# Reading a minibinder's interface with a DUF3168 protein

The starting design is a 92-residue minibinder that sits along a strand of its target, a DUF3168 domain-containing protein from Peptoniphilaceae.

Target sequence: MINFKPEIVKILKKVNNNVVESFPNNWSKFPILVYEEENNTPYTIAIEGECLTLLRYRIEIYSNSSTSEIKGKIDELMTVRGFTRSMSLDSNDLQGRRHSVMRYEGVIDLKDNKIYRA

Starting binder sequence: SGEAKRLFEEYIEEVEDPERRRELREILNILAKVFEFRVERGPGGSKKLLASAKIKVKGREWSIDADAPLTPEHAAANILDMYRVLKYILSQ

The binder's third strand, from R60 to P69, runs beside the target's S86 to L94, joined to it by backbone hydrogen bonds. The binder's third helix lies across the neighbouring sheet, meeting the target's R58, E60, Y62, H99, R103 and E105.

All structures and binding changes here come from a computational model, not from measurement. Each variant mutates the binder in the best design so far and is compared with that design.

## 1. Positions 66 and 85

How would you characterise the predicted effect of A to Y at position 66 with V to E at position 85?

Result: Impaired binding is predicted. A66 on the strand and V85 on the helix both rest against the target's L89, and the variant has no reliable pose. A bulky ring or a charge could each disturb this greasy patch. The starting design stays.

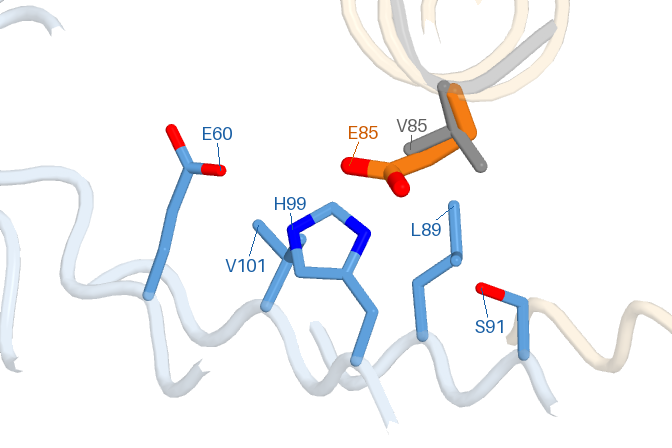
V to E at position 85, laid onto the earlier pose near the target's L89 and V101, with the old side chain gray, the new one orange and target residues blue. Here and below, any dashes link polar atoms that lie close in one sampled model; the text goes by what most predictions agree on, which may be fewer bonds.

## 2. Position 65

Does D to F at position 65 weaken or strengthen predicted binding?

Result: Neither; it is about steady. Both residues hydrogen-bond to the target's D90 backbone to backbone, which may explain why such different side chains are tolerated. The mutation is not kept.

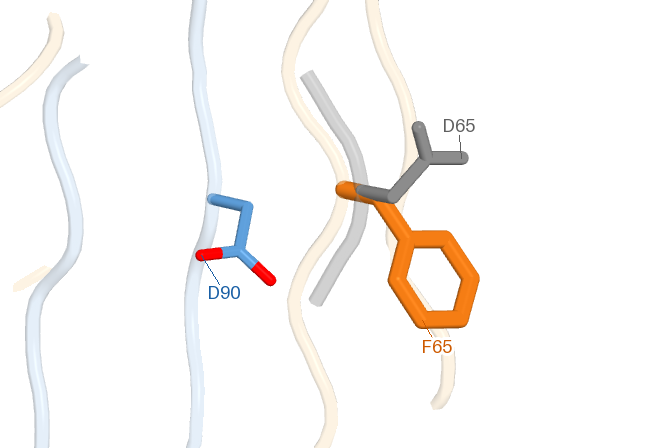
D to F at position 65, with the target's D90.

## 3. Positions 63 and 81

Is S to T at position 63 with D to R at position 81 a neutral change?

Result: No, it is predicted to be detrimental. S63 pairs with the backbone of the target's N92, while the helix residue D81 forms a salt bridge with the target's R103. The variant cannot be placed with confidence. Reversing the charge beside R103 is the likelier cause, though it is not tested alone.

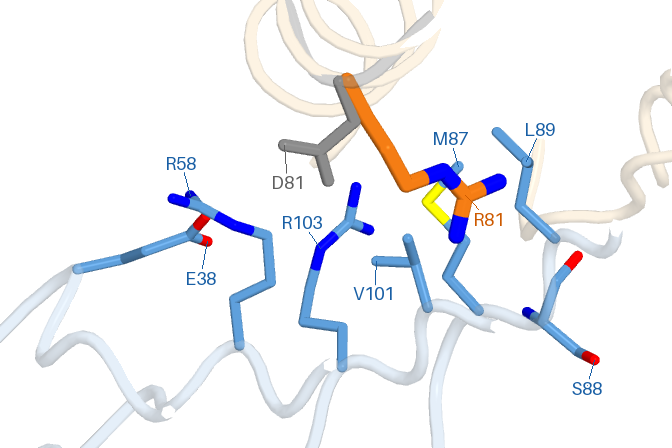
D to R at position 81, laid onto the earlier pose near the target's E38, R58 and R103.

## 4. Positions 66 and 92

What is the net effect of A to R at position 66 with Q to E at position 92?

Result: A net loss in predicted binding. A66 touches the target's L89, and the binder's terminal Q92 hydrogen-bonds to the target's R97. No dependable pose emerges. Glutamate should suit an arginine partner, so suspicion falls on the long, charged R66 beside a leucine.

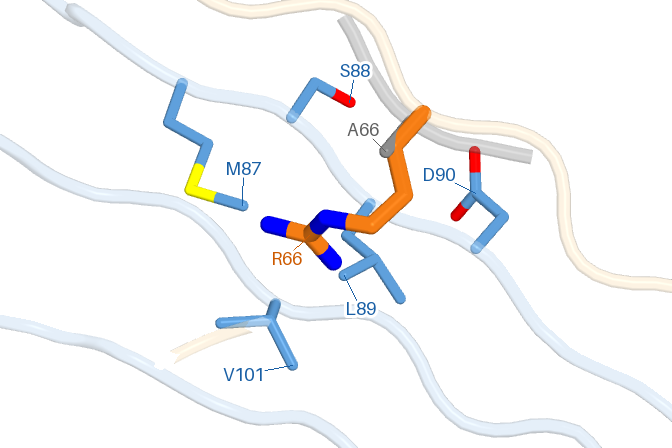
A to R at position 66, laid onto the earlier pose near the target's M87, L89 and V101.

## 5. Positions 65 and 68

In what direction, if any, does binding move with D to R at position 65 and A to W at position 68?

Result: Downward, in the prediction. D65 bonds to the backbone of the target's D90, and A68 lies against the target's M87. The variant's placement is uncertain. Since position 65 tolerates phenylalanine, tryptophan crowding M87 seems the more plausible problem.

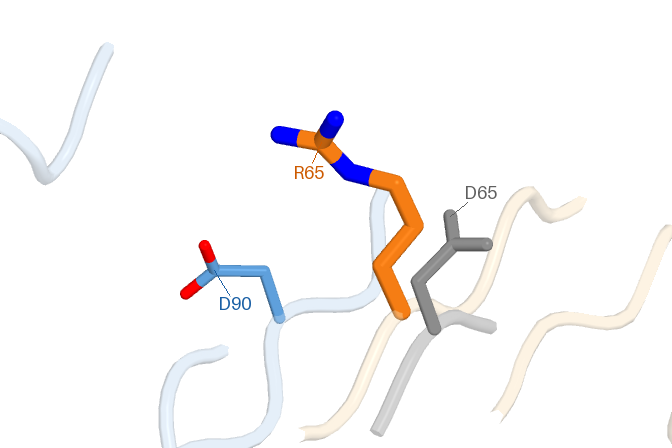
D to R at position 65, with the target's D90.

## 6. Positions 20 and 84

Is there any binding penalty from R to E at position 20 with R to K at position 84?

Result: No appreciable penalty is predicted, and no bonus either. Position 20, on the second helix, makes no lasting target contact either way. On the third helix, K84 keeps the salt bridge to the target's E60 and still sits near the like-charged R58. It gives up arginine's packing against R58 and hydrogen bond to the target's S22 backbone, apparently at little cost. The starting design stays.

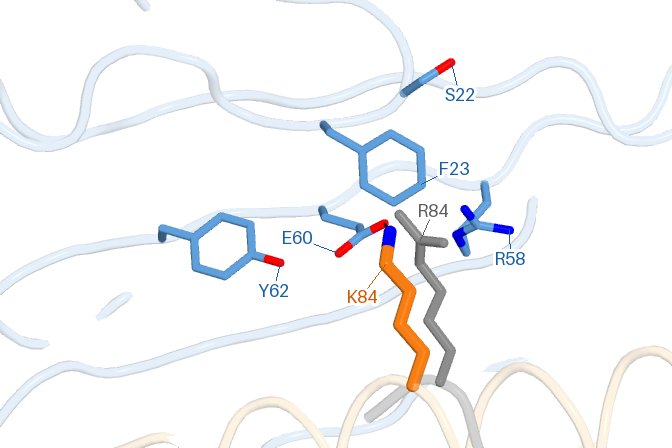
R to K at position 84, with the target's S22, R58 and E60.

## 7. Positions 60 and 66

How does binding fare with R to A at position 60 and A to S at position 66?

Result: The model predicts impaired binding and finds no convincing pose. Alanine cannot reproduce R60's salt bridge with the target's D93, and serine brings a polar hydroxyl to a position touching the target's L89. Either could be responsible.

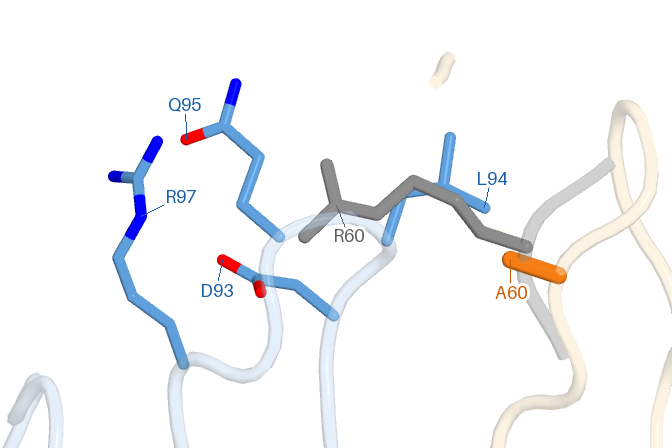
R to A at position 60, with the target's D93, Q95 and R97.

## 8. Positions 65 and 67

Does D to V at position 65 with D to E at position 67 weaken or strengthen binding?

Result: It greatly strengthens predicted binding. The backbone bonds, from position 65 to the target's D90 and from 67 to its S88, are unchanged, so the contacts do not explain the gain. Valine and glutamate both generally suit strands better than aspartate, which might steady this edge, but neither can be credited alone. Both mutations are carried forward.

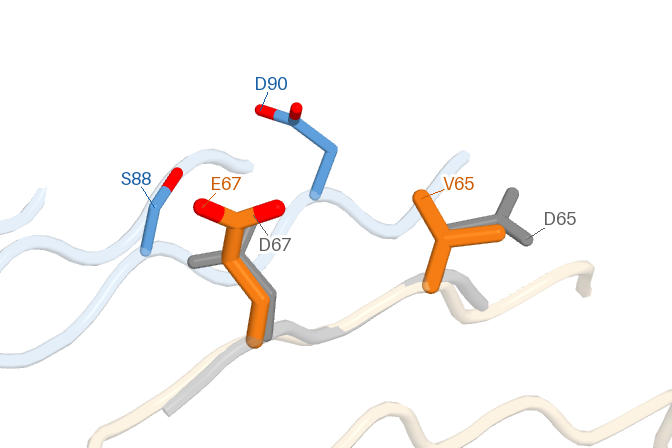
D to V at position 65 and D to E at position 67, with the target's S88 and D90.

## 9. Positions 73 and 82

Is E to I at position 73 with M to T at position 82 neutral for binding?

Result: No, it is predicted to be highly detrimental. On the third helix, E73 only grazes the target's R56, and M82 just brushes its L89. Such faint contacts hardly explain why the variant has no reliable pose. Both replacements branch near the backbone and might unsettle the helix.

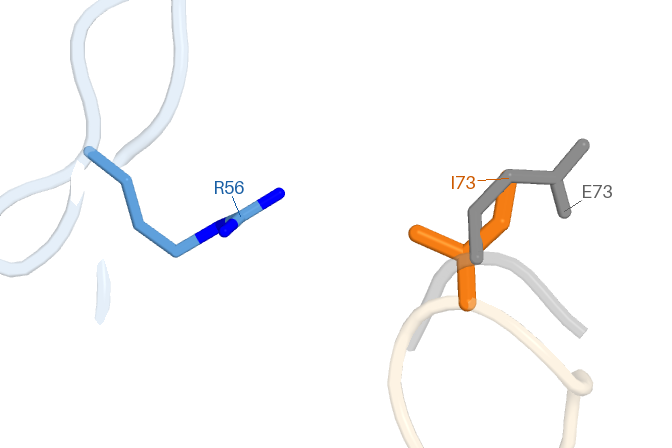
E to I at position 73, with the target's R56.

## 10. Positions 63 and 66

What net effect follows from S to P at position 63 with A to S at position 66?

Result: A large net loss in predicted binding, with no trustworthy placement. Proline lacks a backbone NH, so it probably disrupts the pairing that S63 makes with the target's N92. Serine in place of A66, beside the target's L89, may also contribute.

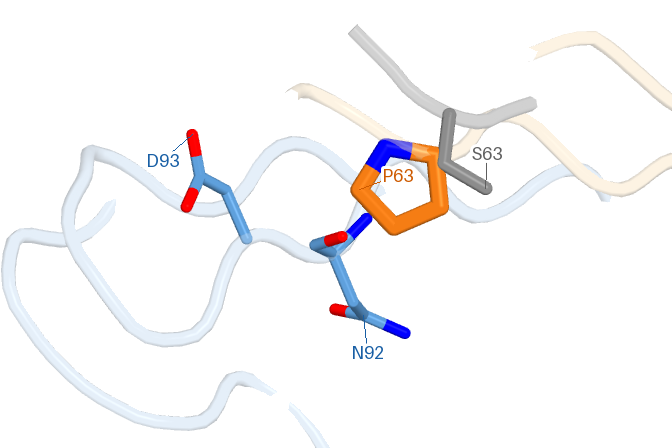
S to P at position 63, with the target's N92 and D93.

## 11. Positions 60 and 84

Which way, if any, does binding move with R to M at position 60 and R to G at position 84?

Result: Predicted binding moves downward. M60 trades the salt bridge with the target's D93 for contact with its Q95. G84 loses arginine's contacts with the target's S22, F23, R58 and E60, and glycine also tends to loosen helices. The binder's W62 and Q92 gain contacts with the target's R97, but these apparently do not compensate.

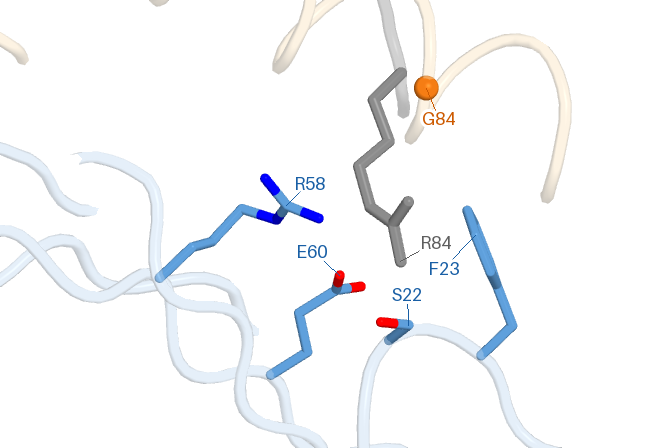
R to G at position 84, with the target's S22, F23, R58 and E60.

## 12. Positions 68 and 81

Does A to G at position 68 with D to Q at position 81 carry a penalty?

Result: Yes, a heavy predicted penalty, and the pose becomes uncertain. A68 and D81 both touch the target's M87, and in the best design so far D81 forms salt bridges with the target's R58 and R103. Glycine removes a packing methyl group and glutamine removes the charge, so both may matter.

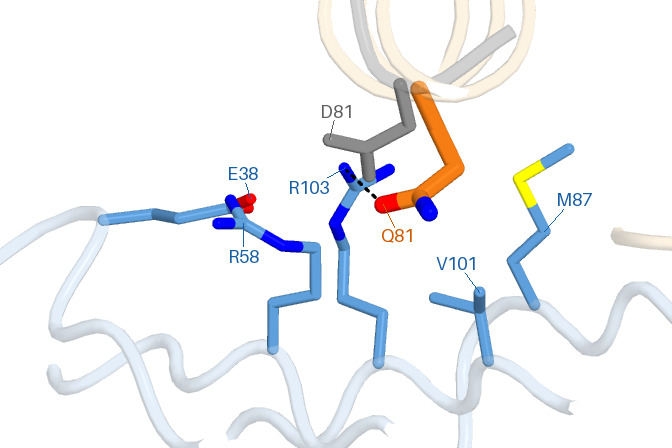
D to Q at position 81, with the target's R58, M87 and R103.

## 13. Positions 60 and 66

How would you describe the outcome of R to H at position 60 with A to Q at position 66?

Result: Impaired binding is predicted. H60 touches the target's Q95 instead of bridging to its D93, while Q66 reaches the target's M87 as well as L89. The binder's R84 gains a salt bridge with the target's E36, but A77 and N78 lose their hydrogen bonds to its R103. The larger Q66 may be nudging the helix aside.

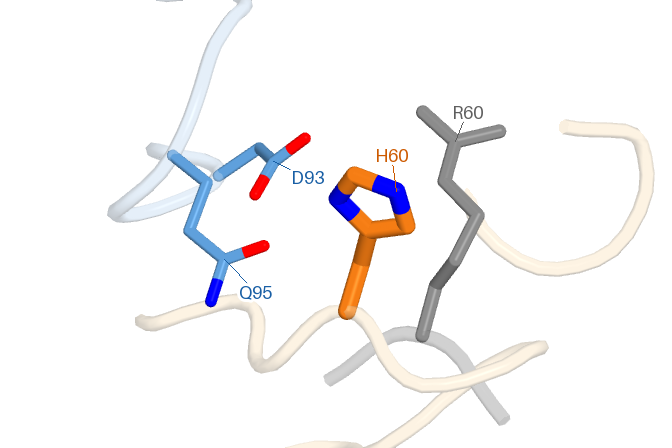
R to H at position 60, with the target's D93 and Q95.

## 14. Positions 65 and 69

Is binding weakened or strengthened by V to K at position 65 with P to A at position 69?

Result: It is predicted to be greatly strengthened. K65 keeps the backbone bond to the target's D90 and puts a positive charge near that acid, although no salt bridge appears. P69 only rests against the target's S86, whereas A69 has a backbone NH and hydrogen-bonds to it, extending the strand pairing. Either mutation may help. The binder's D81 loses its bridge to the target's R58, and Y88 its contact with the target's W27, yet both mutations are carried forward.

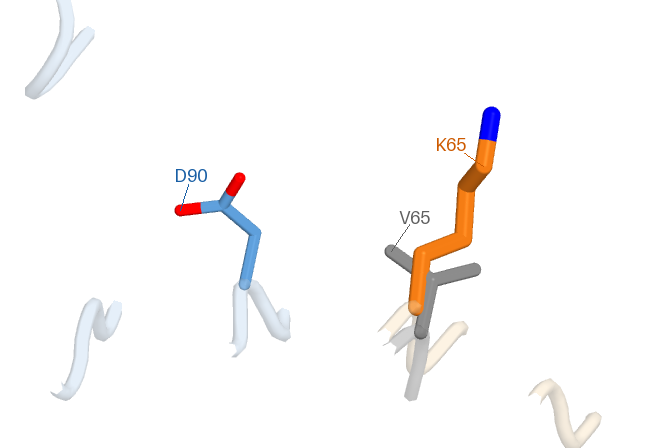
V to K at position 65, with the target's D90.

## 15. Position 84

Is R to M at position 84 a neutral change?

Result: No, it is predicted to be beneficial. Arginine bridges to the target's E60 but also lies near its positive R58. Methionine gives up the bridge and the bond to the target's S22, and nestles against the target's R58, E60 and V101. The binder's D81 regains its bridge to R58, and Y88 again touches the target's W27. Keeping the packing while removing the repulsion probably explains the gain, and M84 is carried forward.

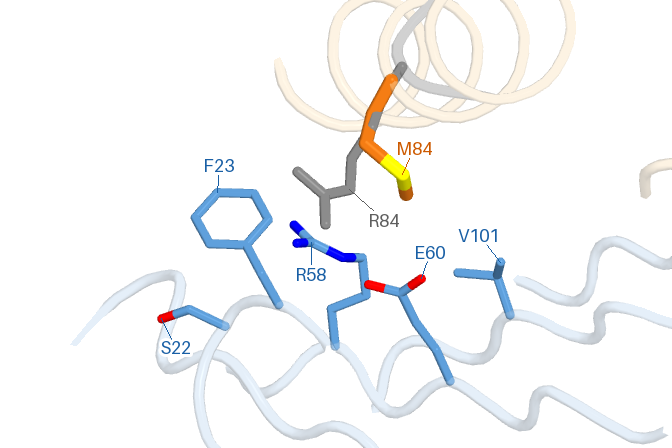
R to M at position 84, with the target's R58, E60 and V101.

## 16. Position 85

What is the net effect of V to I at position 85?

Result: A large net loss in predicted binding. Isoleucine keeps valine's contact with the target's L89 and also reaches its V101. However, the binder's M84 loses V101, and A77 loses its backbone hydrogen bond to the target's R103. One extra carbon seems enough to shift the helix in this tight space, so V85 stays.

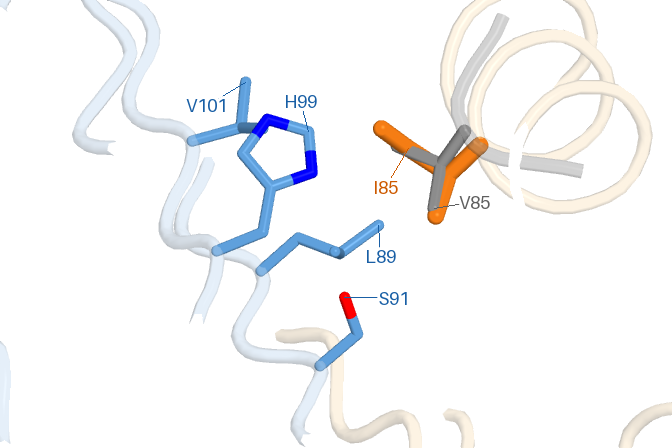
V to I at position 85, with the target's L89 and V101.

## 17. Positions 64 and 67

Where does binding go with I to R at position 64 and E to R at position 67?

Result: Sharply downward in the prediction, with no dependable pose. I64 lies against the target's L89 and S91, a setting likely to suit a charge poorly. E67 pairs with the backbone of the target's S88, and reversing its charge could also contribute.

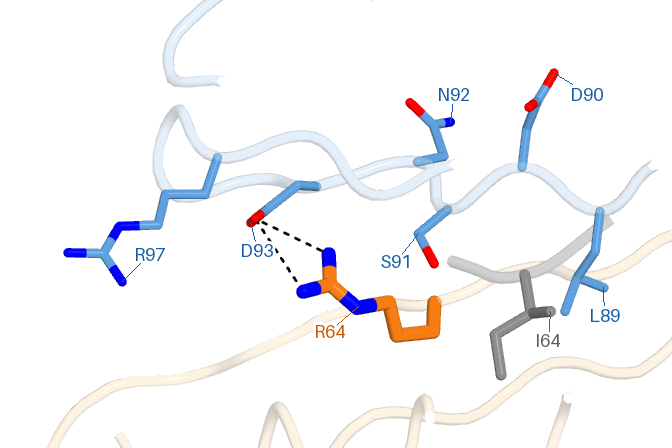
I to R at position 64, with the target's L89, D90 and S91.

## 18. Position 67

Is there any binding penalty from E to L at position 67?

Result: Yes, a severe predicted penalty, and the variant cannot be reliably placed. E67 bonds to the target's S88 through its backbone, which leucine could also do, so the contacts leave this loss unexplained. E67 stays.

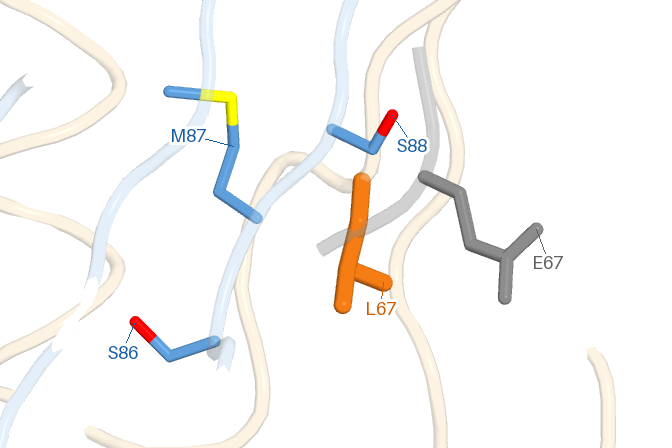
E to L at position 67, laid onto the earlier pose near the target's S86, M87 and S88.

## What this target wants from a binder

The best design overall is variant 15, which differs from the start by K65, E67, A69 and M84. Its interface is modelled with confidence, and its predicted binding is far better than the start's.

Final binder sequence: SGEAKRLFEEYIEEVEDPERRRELREILNILAKVFEFRVERGPGGSKKLLASAKIKVKGREWSIKAEAALTPEHAAANILDMYMVLKYILSQ

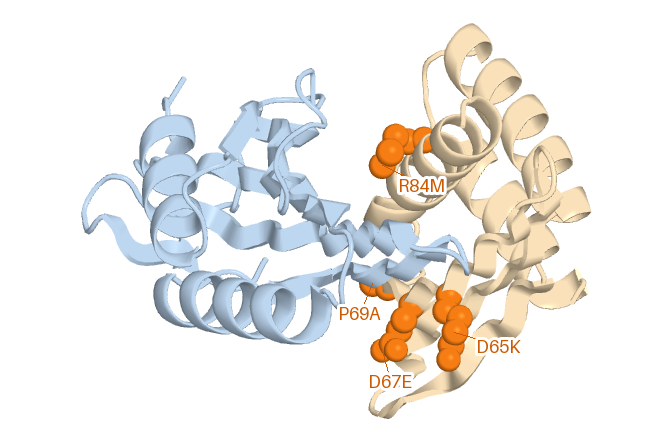
The final complex, with the target pale blue, the binder pale orange and side chains that differ from the start as orange spheres.

The predictions favor an unbroken strand pairing, with binder positions 61, 63, 65, 67 and 69 bonding to the backbones of the target's L94, N92, D90, S88 and S86. Proline is best avoided along this edge. Position 65 accepts varied side chains, with lysine in the best design, while 67 strongly prefers glutamate to leucine.

Around the target's M87 and L89, they favor closely fitted nonpolar residues: the binder's I64, A66, A68 and V85. Even isoleucine is costly at 85. Replacements at the other three positions all fare worse, though always alongside a second mutation.

Charge appears useful where the binder's R60 meets the target's D93, and where D81 meets the target's R58 and R103, again judging from paired mutations. At position 84, beside R58, the predictions favor neutral methionine over a positive residue. The best design also keeps H74 against the target's E105, A77 and N78 bonded to its R103, and Y88 against its W27, Y62 and H99. Extra bulk that disturbs these helix contacts is best avoided, even when it adds a contact of its own.